# A helical minibinder against SigH from Acidithrix

An arginine projects from a helix of the target, the ECF RNA polymerase sigma factor SigH from Acidithrix, with an aspartate and a stretch of nonpolar side chains nearby. A 68-residue minibinder lies across this site. All structures and binding effects described here are computed, not measured.

Target sequence: MANASDHDQLNISFDRYVVPEIEVLTRVALSITRNHSDASDLVQETLLNAYKGLGNFDGLYPRAWLFTIMRNTQIKRYRKRRPSLITKEELEAFENSKNSSHSGGSAEDAFLASQFGEEVLTGLNALVPAQRLVIELIDVVGLSYGEAAEALGIPQGTVMSRLHRGRSSIRQHLSDAGLAPKRGLR

Starting binder: MTPEERIKAFVEYLDFRIELDANGLEFTAEEALEALAEAKSSGNSTPYRGMAKALNFLKKRIKEEQEQ

Predicted starting complex, target first:
């Protein structure tokens, strides 16, 4: 009797705290993994781990809590996949497929190009990966600076400095391409 | 929107975010876009005046949050 009521409470908590965040978790997972299949697997495992952890969740800041779970889940998944799972055959298959998968045609890249145009995408792809990632989380996904810091496991000041450098770089790229004035104000 | 209009809007957004960075202000993309939209609805102005209005909108929001 009490155990059935406990399961009902866990399902209510999951619906209240976890379900509303699935879209943002998916977008963050895509940004981190750069691969739809990997992102889907990461999200599914994150949701399972979140359900297992709801009994210990204090109800405060559910998005940040979920990002912590996602980061820990990714670390565990990365350890499982590391060298014992990379065979010669797997490496050869990966190299044979990479031009079709990663030649600037990922679903996330296609979405960004459709929203902002090819030249903006070119500027994003020219960034150091760490700069591109924070720009995607803040300027595209729409996270707060604190949420992005939690999702990436880095200090909030690092988020700010990477944003500034990345945004300035994209701005310069657009100016150099003749798509914006040098100062952007005239 | 045309591609030229999208690029112009994106450059305006970038320039505003770079200005916020220079002031050490941390706002979400939604908040920044709201401020830019508010500045545009108050009339035709230069990009500089639009940016100043957007910045003032966000500074007012900070004050209101501190008064909670």
């Amino acid at each position: 009797m009490a155990n059935a009521s406990d399961h009902d409470q866990l399902n209510i908590s999951f619906d209240r705290y976890v379900v509303p965040e699935i879209e943002v978790l998916t977008r963050v997972a895509l940004s981190i993994t750069r691969n739809h299949s990997d992102a889907s697997d990461l999200v599914q495992e994150t949701l399972l781990n979140a359900y297992k952890g709801l009994g210990n969740f204090d109800g405060l800041y559910p998005r940040a809590w979920l990002f912590t779970i996602m980061r820990n889940t990714q670390i565990k998944r990365y350890r499982k996949r590391r060298p014992s799972l990379i065979t010669k055959e797997e490496l050869e298959a990966f190299e044979n497929s990479k031009n079709s998968s990663h030649s600037g045609g990922s679903a996330e890249d296609a979405f960004l190009a459709s929203q902002f145009g090819e030249e903006v995408l070119t500027g994003l792809n020219a960034l150091v990966p760490a700069q591109r990632l924070v720009i995607e989380l803040i300027d595209v996904v729409g996270l707060s600076y604190g949420e992005a810091a939690e999702a990436l496991g880095i200090p909030q000041g690092t988020v700010m400095s990477r944003l500034h450098r990345g945004r300035s770089s994209i701005r310069q790229h657009l100016s150099d391409a003749g798509l914006a004035p040098k100062r952007g104000l005239r | 929107m045309t591609p030229e209009e999208r690029i112009k809007a994106f450059v305006e957004y970038l320039d505003f975010r770079i200005e916020l960075d220079a002031n050490g202000l941390e706002f979400t993309a939604e908040e920044a876009l709201e401020a830019l939209a508010e500045a545009k609805s108050s009339g035709n102005s230069t990009p500089y005046r639009g940016m100043a209005k957007a910045l003032n909108f966000l500074k007012k929001r900070i004050k209101e949050e501190q008064e909670q």

The arginine is Arg167. Residues numbered above 100 belong to the target, and those numbered 68 or below to the binder. In the starting design, the first lead, helix 1 supplies most contacts: Phe10 rests against Phe116, Val120 and Leu174, Leu14 lies against Arg167, Ile170 and Arg171, and Tyr13 and Arg17 meet Asp139.

## Along the face of helix 1

The first candidate, p.Arg6Ser/p.Asp15Gln/p.Asp21Leu/p.Pro47Phe, is expected to hurt badly, and it yields no reliable placement on the target. In the current lead, Asp15 forms a salt bridge with Arg171 and Asp21 with Arg167, while Arg6 and Pro47 make little or no contact. Removing both acids from beside these arginines is a plausible cause.

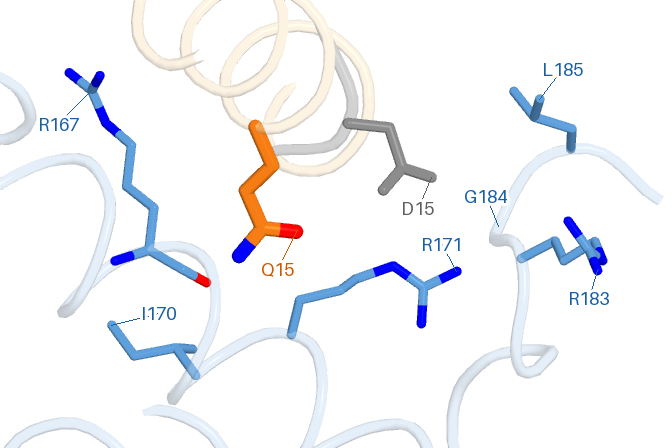
p.Asp15Gln, laid onto the earlier pose near Arg167, Ile170 and Arg171, with the old side chain gray, the new one orange and target residues blue. Only one of the repeated predictions is pictured each time, with dashes for its possible hydrogen bonds; the text counts only contacts that most of the models share.

With p.Ile7Gln/p.Val11Ala/p.Ile18Phe/p.Tyr48Asp, the modelled interface improves. Ile7 touched only Leu179; Gln7 keeps that contact, reaches Gly117 and hydrogen-bonds to the backbone of Glu118, Glu119 and Val120. An amide suits such exposed backbone groups, which a hydrocarbon cannot satisfy. Phe18 extends the isoleucine's contacts with Arg167 and Arg171 to His164 and Ser168. Ala11 only grazes the surface where valine met Arg171 and Ala180, and Asp48 gains a salt bridge with Arg183. The credit cannot be divided, and all four mutations carry forward in the new lead.

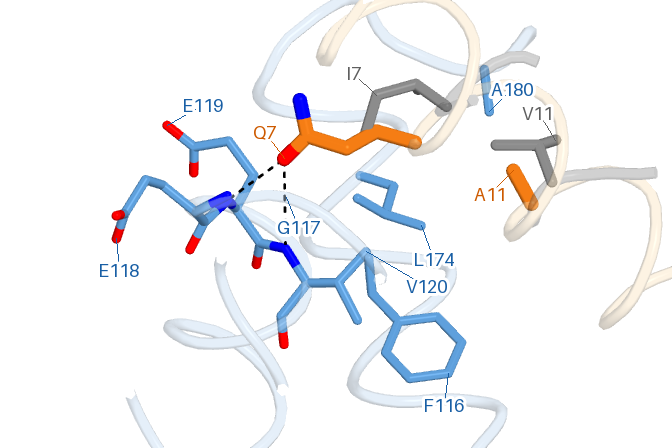
p.Ile7Gln and p.Val11Ala, with target residues Phe116 through Val120, Leu174 and Ala180.

## Around Asp139 and Arg167

Next comes p.Tyr13His/p.Leu14Asp, which is expected to hurt severely. No dependable complex emerges. Histidine is shorter than the tyrosine that hydrogen-bonds to Asp139, and aspartate puts a charge where leucine covers Ile170 and the arginine stems, probably a costly place to shed water.

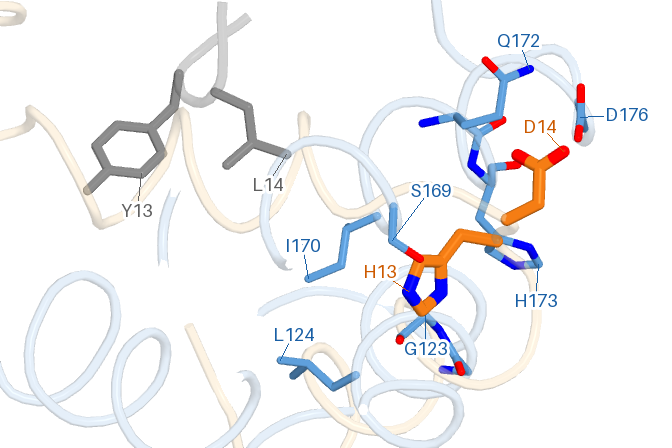
p.Leu14Asp and p.Tyr13His, laid onto the earlier pose, with Ser169, Ile170, Gln172 and His173 among the target residues shown.

The modelled interface deteriorates sharply under p.Arg17Leu/p.Phe18Gln, leaving the binder's position uncertain. Leucine cannot reproduce the salt bridge from Arg17 to Asp139, and glutamine lacks the broad ring that spans His164 to Arg171. Either loss could matter.

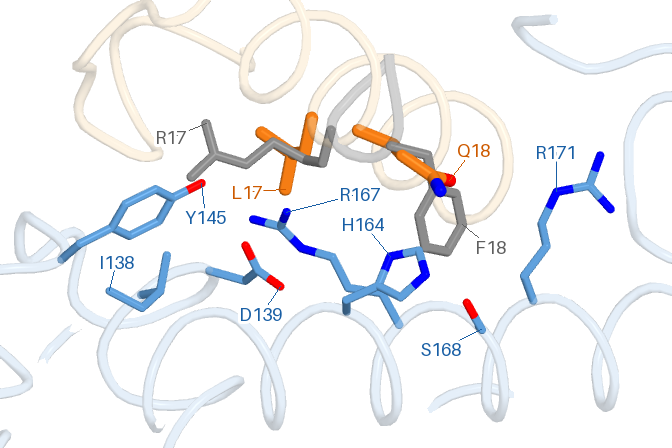
p.Phe18Gln and p.Arg17Leu, near Asp139, His164, Arg167 and Arg171.

For p.Arg6Lys/p.Lys8Glu/p.Arg17Trp/p.Gln66Ala, the prediction is again a large deterioration, with no trustworthy pose. Tryptophan removes the charge that pairs with Asp139, and Glu8 reverses the charge of a residue touching Leu179. Arg6 had bonded to the Ser114 backbone, and Gln66 had no stable contact. The missing salt bridge is a suspect, though it is not isolated.

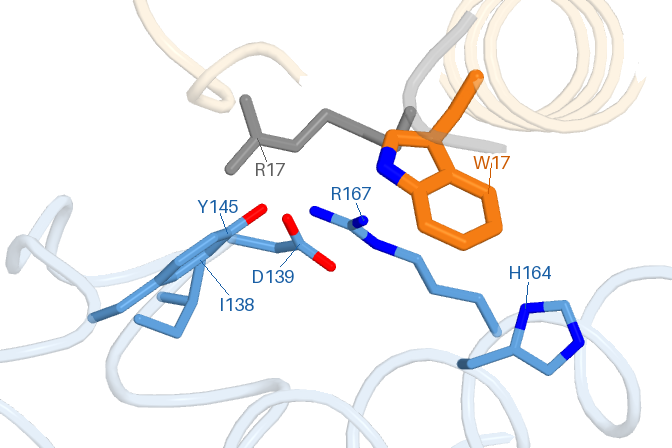
p.Arg17Trp, beside Ile138, Asp139, Tyr145 and Arg167.

## The Phe116 edge and the Ile170 patch

The pair p.Arg6Lys/p.Gly50Ile is expected to help. Lys6 preserves the hydrogen bond to the Ser114 backbone and adds contact with Phe116, whose ring suits lysine's hydrocarbon stem. Position 50 stays clear of the target with either residue, so any contribution is presumably indirect, perhaps by steadying helix 3. Ala11 now meets Leu174, while Gln7 loses its bond to Val120. Both mutations join the current lead, which suggests that Lys6 alone does not explain the previous result.

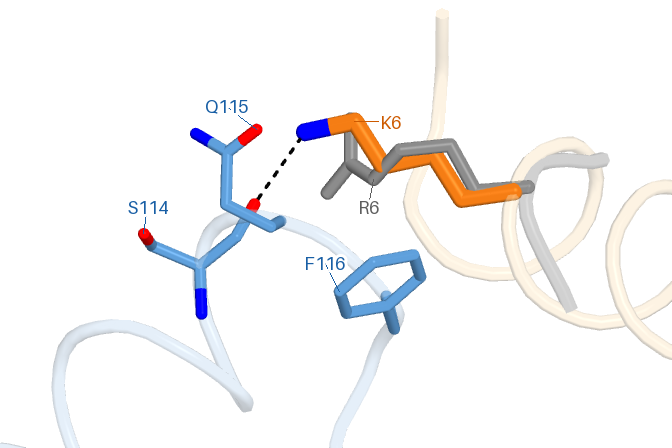
p.Arg6Lys, next to Ser114, Gln115 and Phe116.

With p.Glu4Gln/p.Leu14Tyr, the modelled interface deteriorates greatly. Position 4 gives up only a faint touch on Leu179. Tyr14 keeps leucine's partners, adds Ile135 and hydrogen-bonds to Asp139, but the binder shifts, losing the Lys6 bond to Ser114 and the Lys8 contact with Leu179. The larger ring may gain local contacts at the expense of the whole helix's fit.

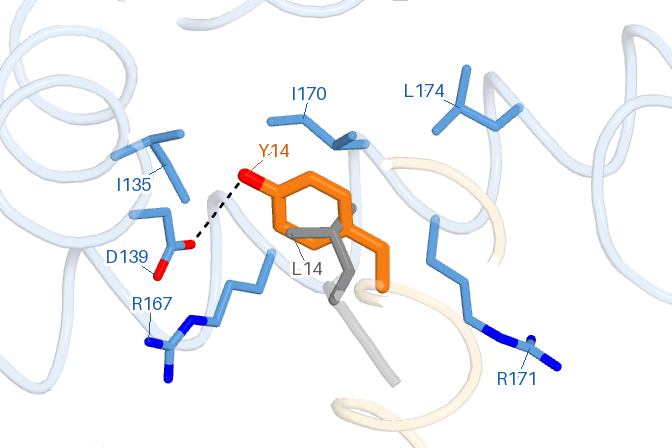
p.Leu14Tyr, among Ile135, Asp139, Arg167, Ile170 and Arg171.

Combining p.Phe10Trp/p.Ala11Leu/p.Phe18Glu/p.Glu26Phe is expected to hurt considerably. Trp10 retains Phe116 and reaches Asp139 but loses Val120 and Ile170. Leu11 adds Arg171 and Pro181, and Phe26 adds Met160. Glu18 bonds to His164 and pairs with Arg167, giving up Ser168 and Arg171. Gln7 also loses its backbone bonds to Glu118 and Glu119, possibly because the added bulk at 10 and 11 displaces it.

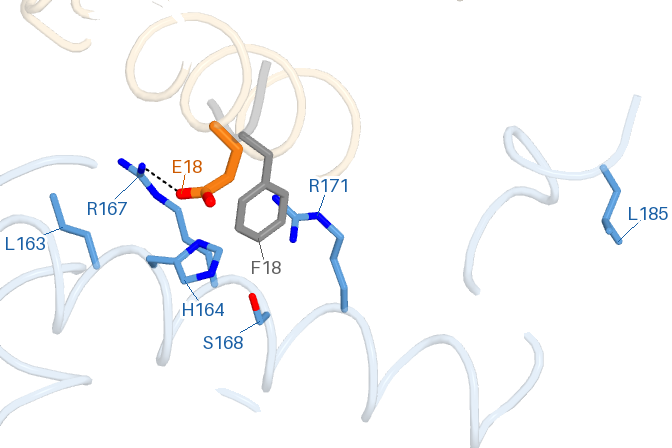
p.Phe18Glu, facing His164, Arg167, Ser168 and Arg171.

## From His164 to Tyr145

A large deterioration is also modelled for p.Tyr13Asn/p.Phe18Gln. The short Asn13 makes no lasting contact, and Ala29 leaves Asp139 too. Gln18 hydrogen-bonds to His164 and Ser168 but no longer covers Arg171. The new polar bonds apparently fail to compensate for the two lost rings.

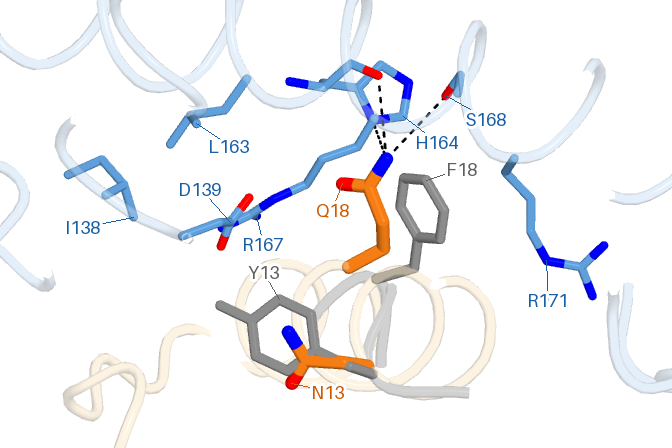
p.Phe18Gln and p.Tyr13Asn, with Asp139, His164, Arg167 and Ser168.

The candidate p.Glu26Gly/p.Asp48Asn leaves the modelled interface about as good as before, and the current lead stays. Gly26 only brushes Tyr145, where glutamate rested, while Arg17 and Asp21 pick up contacts with that ring. The Asp48 salt bridge is already absent in the current lead, and Asn48 has no regular partner either. Both side chains appear dispensable.

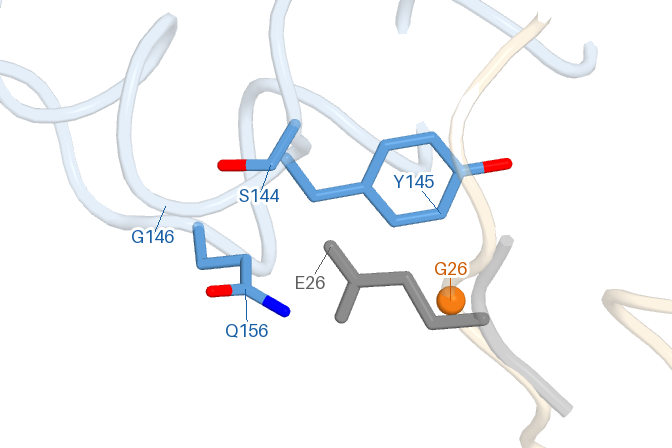
p.Glu26Gly, near Ser144, Tyr145 and Gln156.

Under p.Arg17Glu/p.Glu19Asp/p.Glu26Asn/p.Ala29Ser, the modelled interface deteriorates markedly. Glu17 turns a like-charge encounter with Arg167 into a salt bridge, but abandons Asp139. Asp19 pairs with Arg183 instead of Arg186, Asn26 bonds to Tyr145, and Ser29 bonds to the Ile138 backbone. Meanwhile Phe10 leaves Ile170 and Phe18 leaves His164. Pairing with Asp139 and keeping this packing may be worth more than relieving the repulsion.

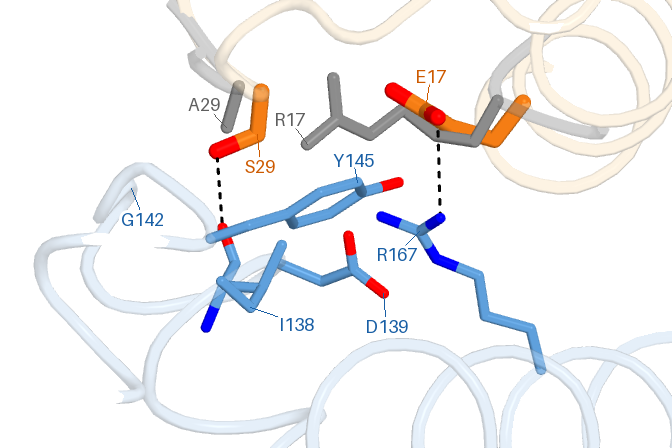
p.Arg17Glu and p.Ala29Ser, around Ile138, Asp139, Tyr145 and Arg167.

## Beside Leu174 and Arg171

The set p.Ala11Glu/p.Leu14Phe/p.Phe18Tyr/p.Glu26Gln is expected to hurt heavily and gives no credible docking. Glu11 brings charge to the alanine's contact with Leu174, Phe14 enlarges the residue over Ile170, and Tyr18 adds a hydroxyl to the ring near His164. Since position 26, beside Tyr145, tolerates glycine, the helix 1 mutations are likelier causes.

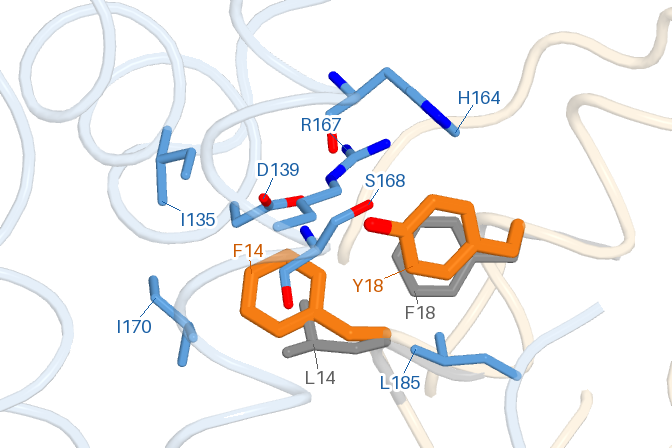
p.Phe18Tyr and p.Leu14Phe, laid onto the earlier pose near Asp139, His164, Arg167 and Ile170.

With p.Ala11Asp/p.Tyr13Arg, the modelled interface deteriorates steeply, and no convincing pose remains. Aspartate is a poor partner for the nonpolar Leu174. Arginine could in principle pair with Asp139, but it lacks tyrosine's ring and may repel nearby Arg17.

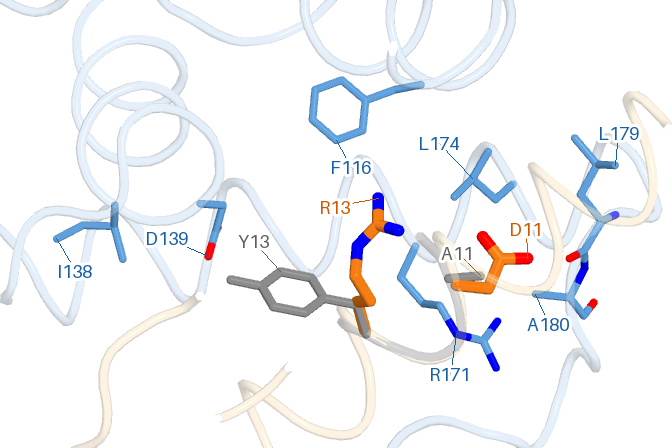
p.Ala11Asp and p.Tyr13Arg, laid onto the earlier pose with Asp139, Arg171, Leu174 and Leu179.

Introducing p.Lys6Ile/p.Leu14Ala is expected to do substantial harm, with the binding geometry unresolved. Isoleucine's side chain cannot bond to Ser114, and alanine probably leaves a gap over Ile170. Smaller, larger and charged replacements for Leu14 all fare poorly, although each comes with other mutations.

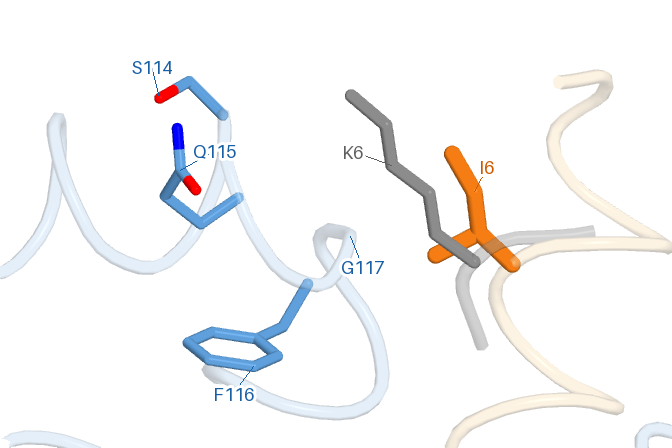
p.Lys6Ile, laid onto the earlier pose beside Ser114, Gln115, Phe116 and Gly117.

For p.Tyr13Phe/p.Asp15Val, the modelled interface deteriorates drastically, again without a secure placement. Phenylalanine keeps the ring but lacks the hydroxyl that bonds to Asp139, and valine removes the salt bridge with Arg171. These polar links probably help locate the helix, but their separate weights are unknown.

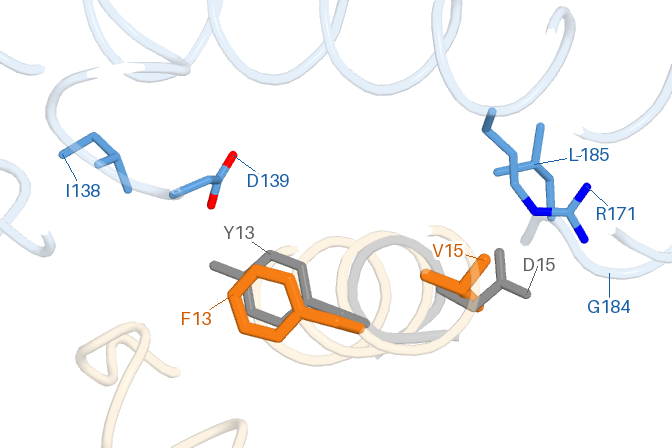
p.Asp15Val and p.Tyr13Phe, laid onto the earlier pose near Ile138, Asp139 and Arg171.

## The whole interface

The best design carries p.Arg6Lys/p.Ile7Gln/p.Val11Ala/p.Ile18Phe/p.Tyr48Asp/p.Gly50Ile. Its interface is predicted with confidence and is modelled as far better than the starting one.

Final binder: MTPEEKQKAFAEYLDFRFELDANGLEFTAEEALEALAEAKSSGNSTPDRIMAKALNFLKKRIKEEQEQ

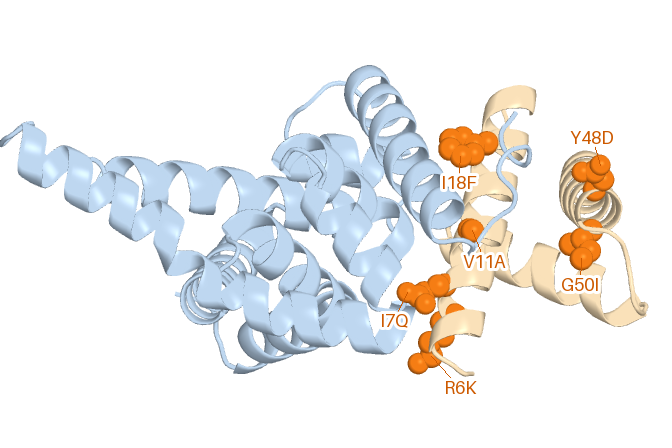
The final complex, with the target pale blue, the binder pale orange and the side chains that differ from the start as orange spheres.

Because mutations come in groups, individual preferences are inferences. The predictions favor a helix with a closely fitted nonpolar face: Phe10 against Phe116, Val120 and Ile170, a small Ala11 beside Leu174, Leu14 over Ile170, and Phe18 across His164, Arg167 and Arg171. Near its start, they favor Lys6 and Gln7, which hydrogen-bond to exposed target backbone. Along its flanks, they favor Tyr13 and Arg17 for Asp139, and acids at 15 and 21 for Arg171 and Arg167. Positions 26 and 48 appear more permissive.

The predictions argue against charge at 11 or 14, extra bulk at 10, 11 or 14, shrinking Leu14, replacing the Phe18 ring with a polar side chain, and giving up either partner of Asp139. New hydrogen bonds and salt bridges are not expected to help when they come at the cost of this fit.